Scientist: What is the target?

Colleague: A DUF1854 domain-containing protein from Halothiobacillus, possibly just one domain of it. The site combines strands, exposed loops and a little helix.

Scientist: Here is the target sequence: MSPHEPILSIDPFGTLQLHRDAGNAVIDVVPVRAFPLSAPTRFIALVDGQGHEHCWIDDLATLPPETASRIETVLVQRELTPRIQRIRKVSSYATPSRWTLDTDRGPAELLLKTEDDIRHLPDGALLISDKFGLNYLITRQSELDQHSQRLLARFL

And the starting design, a 90-residue minibinder: DEHEEARERWRAMHKFSIKSKKLKSKKERKDLLEKFLEDIISGFNDSNELQNALILLSDLKYGLSINNKGYPEYKEVINDFFEDIREKLK

In silico complex, binder last:
Amino acid sequence: MSPHEPILSIDPFGTLQLHRDAGNAVIDVVPVRAFPLSAPTRFIALVDGQGHEHCWIDDLATLPPETASRIETVLVQRELTPRIQRIRKVSSYATPSRWTLDTDRGPAELLLKTEDDIRHLPDGALLISDKFGLNYLITRQSELDQHSQRLLARFL
Amino acid sequence: DEHEEARERWRAMHKFSIKSKKLKSKKERKDLLEKFLEDIISGFNDSNELQNALILLSDLKYGLSINNKGYPEYKEVINDFFEDIREKLK
């Protein structure tokens, strides 16, 4: 059990942020259920984009309801695989690159760490893992608009 | 205690997940998972321990389906270990 309760917020792109030093330090984190079937509300790790654990939560029930709700919101989002409908822009044609997306789950931001995180699947599908291990699916590259296809081609 | 034991087990699984994502081939990912599972369950011998191993494999299969999507070969490997453990429980 953590001796201190985490102070958390969610940014406009749905990223969970851990606040330290009375808000003077902010770390982007992702919650991970350690035992998603046998203990779904217990043993939640908060990890950064490099995989470092910053917080371990023994039981969501011991947290203030607002804090637990913020964590649950992100956990639910991770259990779904958004389908990319459009790539609106990319921050750079070299990785790491931030992609601004339209998805079937709404707008999203994908932090592409390396081109190796783009996995080719059958029938022209792509599975793209962001910096935090969140997955996005392009069902078929040819169905994207021409702008999105041009942007995507720069990383393939 | 229960808290620390759970945390250490998760850290081992998390480390495997990160390492496996860096592998380039299906064969390498299968081999790494097989070795990881063998290391984890080699000490499970009595009926109660083997039943706990099935629970562990279920959590791992589900977690990999969320965190490591795109690697369907992991399901294949984990199911093989499920069957091995079930045979031992006879």

How do they meet?

Colleague: The binder's first helix lies against target Phe35, Phe43 and Trp56, flanked by the charged Arg42, Glu53 and Asp58. Its third helix runs from the target's Pro36–Ser38 loop to Arg78 and Glu79. All structures and effects on binding here are computed predictions, not laboratory measurements.

Scientist: What does Ala6Val do in the binder's first helix?

Colleague: It ranks lower than the start. Ala6 sits against target Phe35 and Phe43, whereas the valine variant has no reliable pose. A branched side chain may be too bulky there.

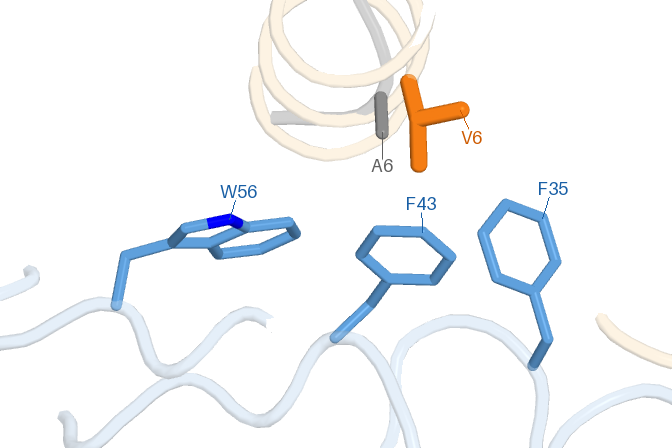
Ala6Val near target Phe35, Phe43 and Trp56, with the old side chain gray, the new one orange and target residues blue. Only one of the repeated predictions is pictured each time, with dashes for its possible hydrogen bonds; the text goes by what most predictions agree on, which may be fewer bonds.

Scientist: And Lys69Pro, in the loop after the third helix?

Colleague: It ranks higher and becomes the running best. The lysine hydrogen-bonds to target Thr81 and rests on Asn135. Proline gives up that bond, keeps Asn135 and adds Leu127. Its ring restricts the backbone, which may steady the loop.

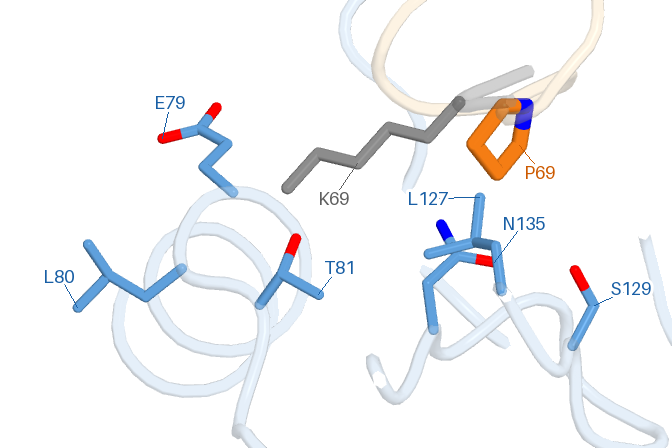
Lys69Pro with target Thr81, Leu127 and Asn135.

Scientist: What about His3Ser, near the binder's N-terminus?

Colleague: It comes out ahead in the prediction and is carried forward. Histidine leans on and hydrogen-bonds to target Asp58, while serine bonds to both Asp58 and Trp56. A small hydroxyl seems to fit these polar partners better. Binder Pro69 loses Leu127, so that contact looks dispensable.

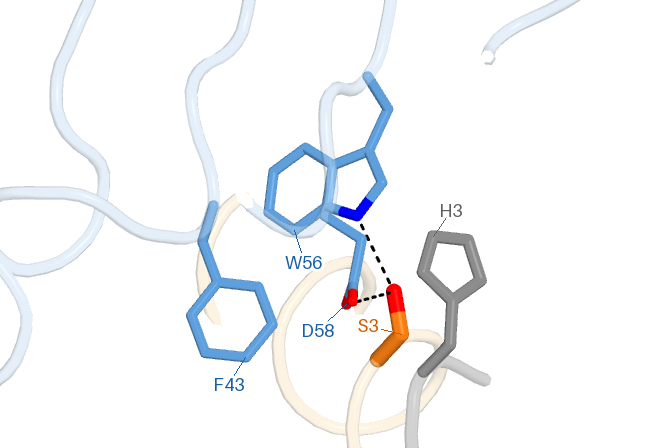
His3Ser with target Phe43, Trp56 and Asp58.

Scientist: Next door, how does Glu2Leu fare?

Colleague: It is a poorer predicted binder than the running best. Glu2 forms a salt bridge with target Arg42 and lies against Phe43. Leucine cannot pair with the arginine and only grazes the phenylalanine.

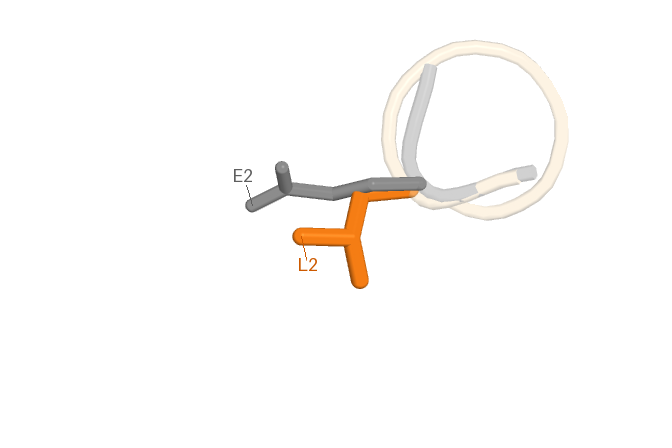
Glu2Leu, with the old binder overlaid on the new pose.

Scientist: What happens with Arg7Gln, further along that helix?

Colleague: The ranking hardly moves, so arginine stays. Its salt bridge to target Glu53 becomes a hydrogen bond, and packing against Trp56 persists, though binder Met13 loses target Phe35. A long, neutral polar side chain apparently suffices.

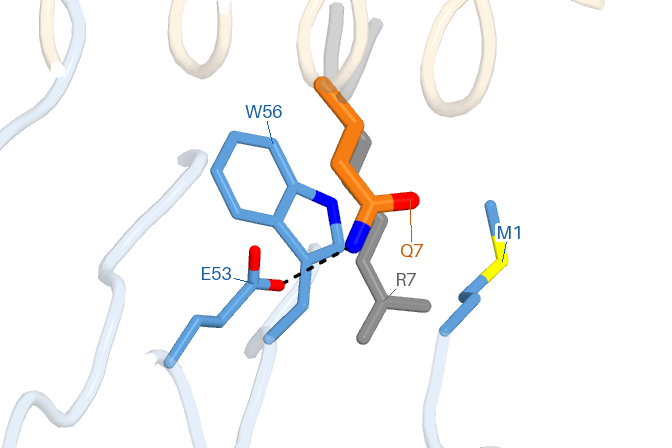
Arg7Gln with target Glu53 and Trp56.

Scientist: And Arg11Met/Ile55Arg, in the first and third helices?

Colleague: The pair comes out behind in the prediction. Arg11's salt bridge to target Glu53 disappears, as does Ile55's light touch on target Ser38, and neither replacement finds a steady partner. The pose shifts, with binder Ile66 gaining target Arg78 and Met13 losing Phe35. The missing salt bridge is a plausible cause, but this trial cannot separate the mutations.

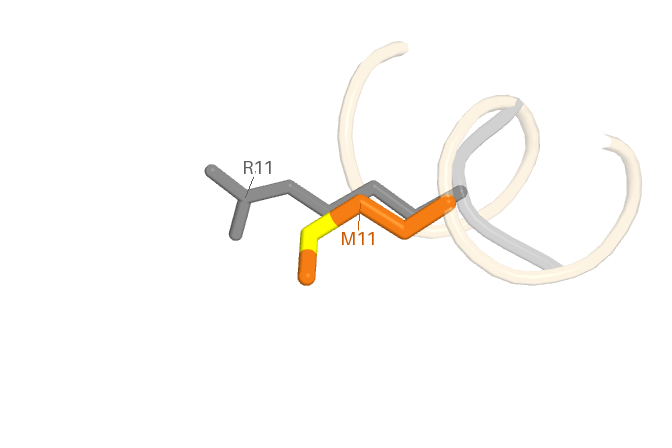
Arg11Met, with the old binder overlaid on the new pose.

Scientist: What does Glu2Asp do?

Colleague: It ranks about level, and Glu2 stays. In a shifted pose, the shorter acid still pairs with target Arg42, but leaves Phe43 and comes near the like-charged Asp58. This suggests the salt bridge matters more than the packing.

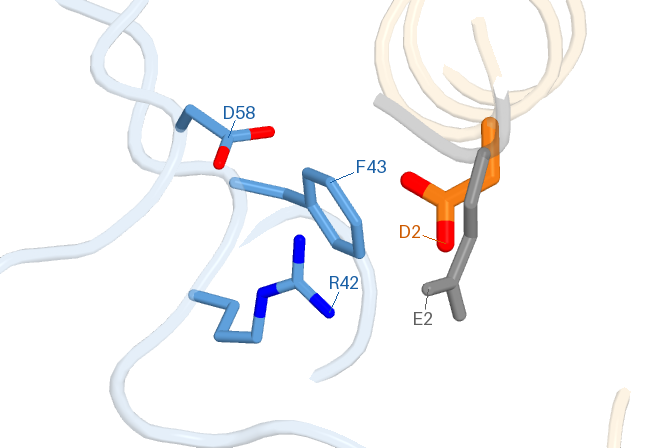
Glu2Asp with target Arg42, Phe43 and Asp58.

Scientist: And Glu2Trp?

Colleague: That one ranks lower. Tryptophan keeps the contact with target Phe43 but loses the Arg42 salt bridge, and binder Met13 comes off Phe35. Together with leucine and aspartate, it points to a preference for negative charge here.

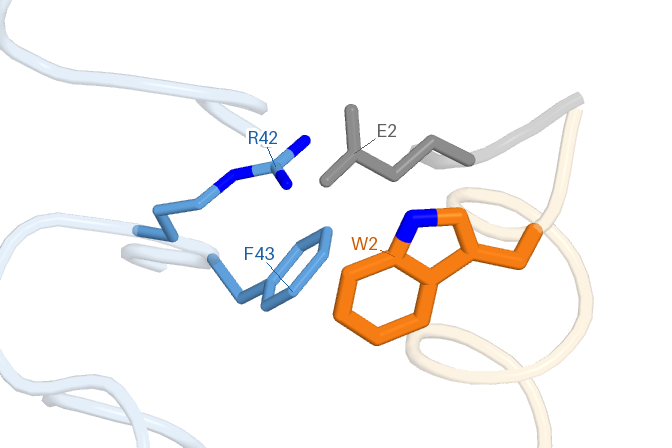
Glu2Trp with target Arg42 and Phe43.

Scientist: How about Glu2Arg/Ser3Gly?

Colleague: It is a far poorer predicted binder. Arg2 has no steady partner in place of target Arg42 and Phe43. Gly3 loses serine's hydrogen bonds to Trp56 and Asp58, only brushing Phe43 and Trp56. The pose moves, binder Pro69 gaining target Asn135 and Met13 losing Phe35. Repulsion from Arg42 and glycine's tendency to loosen helices could both contribute.

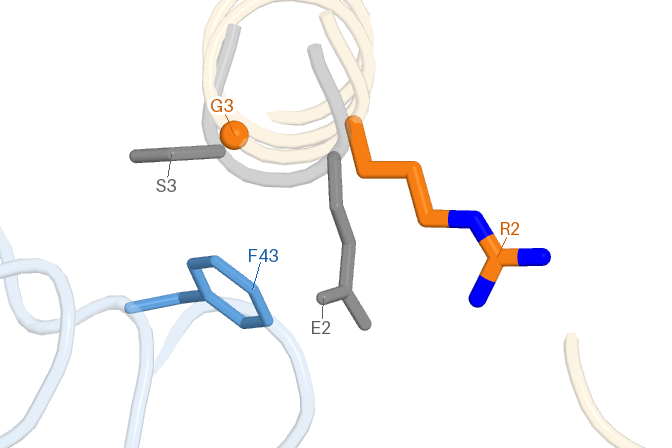
Glu2Arg/Ser3Gly near target Phe43, with the old binder overlaid on the new pose.

Scientist: What does Ser58Lys do in the binder's third helix?

Colleague: The prediction is essentially unchanged, and the mutation is not kept. The pose shifts, but lysine, like serine, only skims target Leu37, so the position seems peripheral.

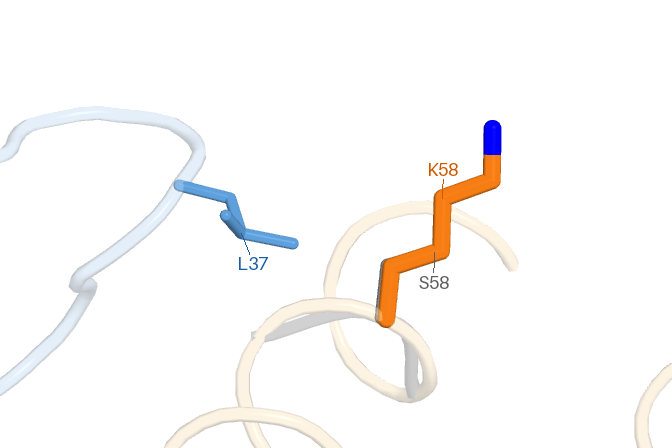
Ser58Lys near target Leu37, with the old binder overlaid on the new pose.

Scientist: And Ile40Ala, in the second helix?

Colleague: It ranks alongside the running best, which stands. Neither side chain has a lasting contact with the target, consistent with so little change.

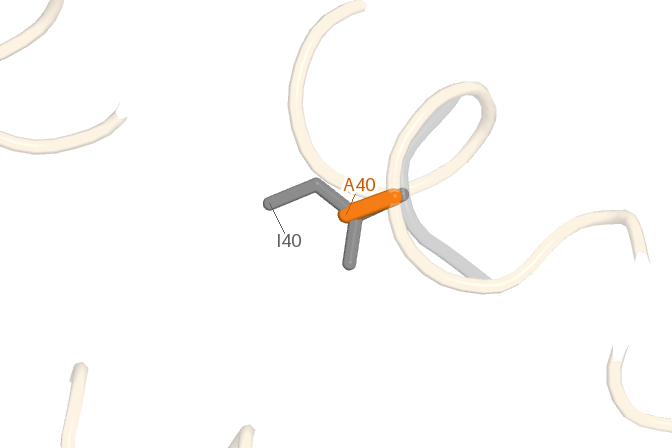
Ile40Ala, with the old binder overlaid on the new pose.

Scientist: What comes of Glu2Asp/Tyr62Trp?

Colleague: It comes out about even and is not adopted. The pose shifts, and Asp2 again keeps the salt bridge to target Arg42 without Phe43. In the third helix, tryptophan covers target Pro36 and Leu37 as tyrosine does. Since Glu2Asp alone is also neutral, the larger ring appears to add little.

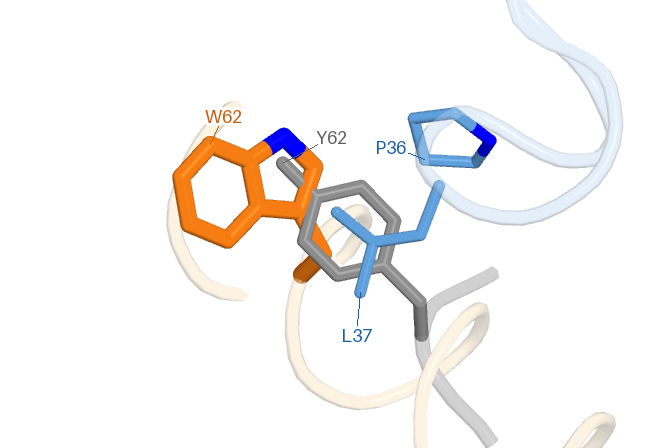
Tyr62Trp with target Pro36 and Leu37.

Scientist: How does Arg7Glu/Pro69Ser fare?

Colleague: It ranks far lower. In the running best, Arg7 engages target Glu53 and Trp56, and Pro69 is here modelled against target Arg105. The variant has no dependable pose. Glutamate might be repelled by Glu53, as neutral glutamine would not be, and serine might loosen the loop, but neither is tested alone.

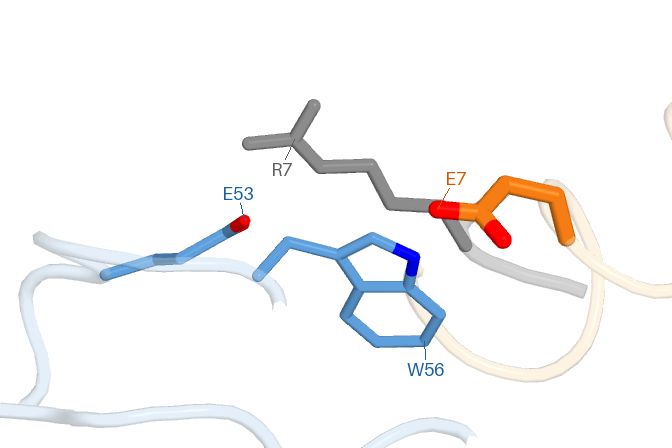
Arg7Glu with target Glu53 and Trp56, the variant overlaid on the earlier design's pose.

Scientist: And Tyr62Lys/Gly70His, in the third helix and the loop after it?

Colleague: This is a better predicted binder, and both mutations enter the running best. Lysine lies on target Pro36 and Leu37 as tyrosine does, presumably through its hydrocarbon stem. Neither Gly70 nor His70 holds a steady target contact. The contacts don't explain the gain, and neither mutation can take the credit alone.

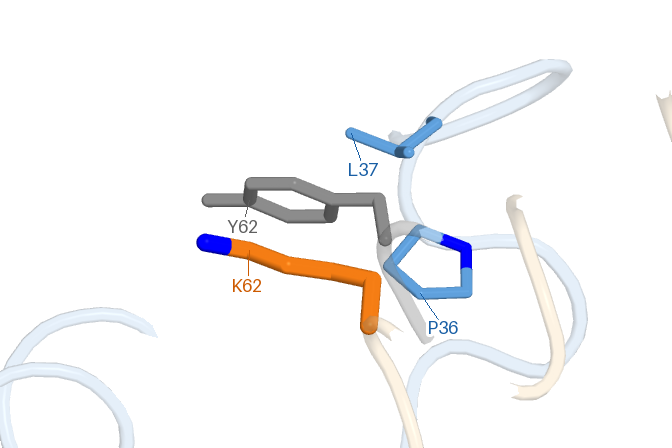
Tyr62Lys with target Pro36 and Leu37.

Scientist: What about Met13Thr/Ile55Met, in the first and third helices?

Colleague: They leave the ranking much the same and are not kept. Met13's packing on target Phe35 and Ile55's slight contact with Ser38 both go, with nothing steady from the replacements. Meanwhile binder Glu2 picks up target Phe43 and Trp10 picks up Val32, which may compensate.

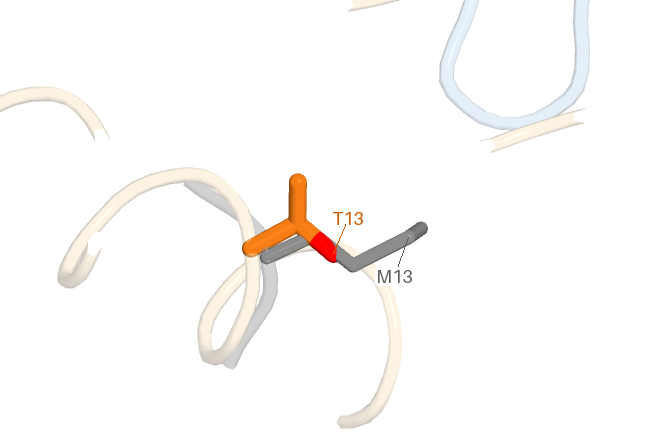
Met13Thr, with the old binder overlaid on the new pose.

Scientist: Which design is best overall?

Colleague: The one carrying His3Ser/Tyr62Lys/Lys69Pro/Gly70His. It ranks far higher than the start, and its interface is confidently predicted.

Its sequence is: DESEEARERWRAMHKFSIKSKKLKSKKERKDLLEKFLEDIISGFNDSNELQNALILLSDLKKGLSINNPHYPEYKEVINDFFEDIREKLK

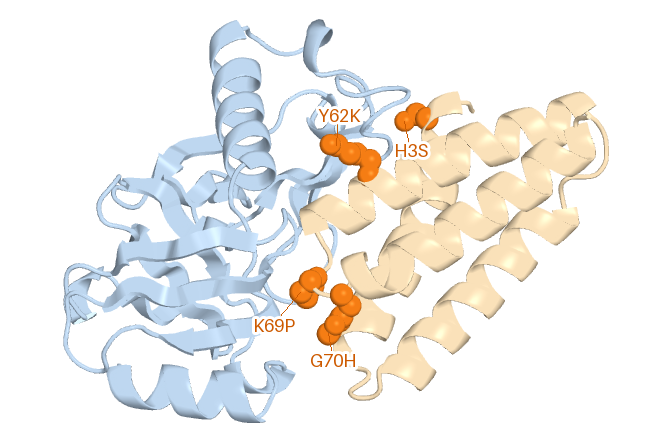
The final complex, with the target pale blue, the binder pale orange and side chains that differ from the start as orange spheres.

Scientist: So what does this target want from a binder?

Colleague: On the binder's first helix, the predictions favor an acid at position 2 for target Arg42, serine at 3 for Trp56 and Asp58, and a small alanine at 6 against Phe35 and Phe43. Arginine or glutamine at 7 suits Glu53, and Arg11, paired with the same residue, seems worth keeping.

Some central binder residues are never varied, so their importance is inferred from contacts. Trp10 spans target Ala34, Ala45, Val47, Glu53 and Trp56, and Asp59 hydrogen-bonds to the Leu37–Ser38 backbone and the Ser38 side chain. Binder Arg9, His14, Ile66 and Asn67 meet target Phe35, Gly51, Glu79 and Arg78, respectively.

Binder position 62 accepts a ring or a long chain over target Pro36 and Leu37, with lysine favored in combination with His70, and proline is preferred at 69. The predictions argue against valine at 6 and hydrophobic residues at 2. Less certainly, since these come from paired mutations, they discourage glycine at 3 and placing like charges opposite target Arg42 or Glu53.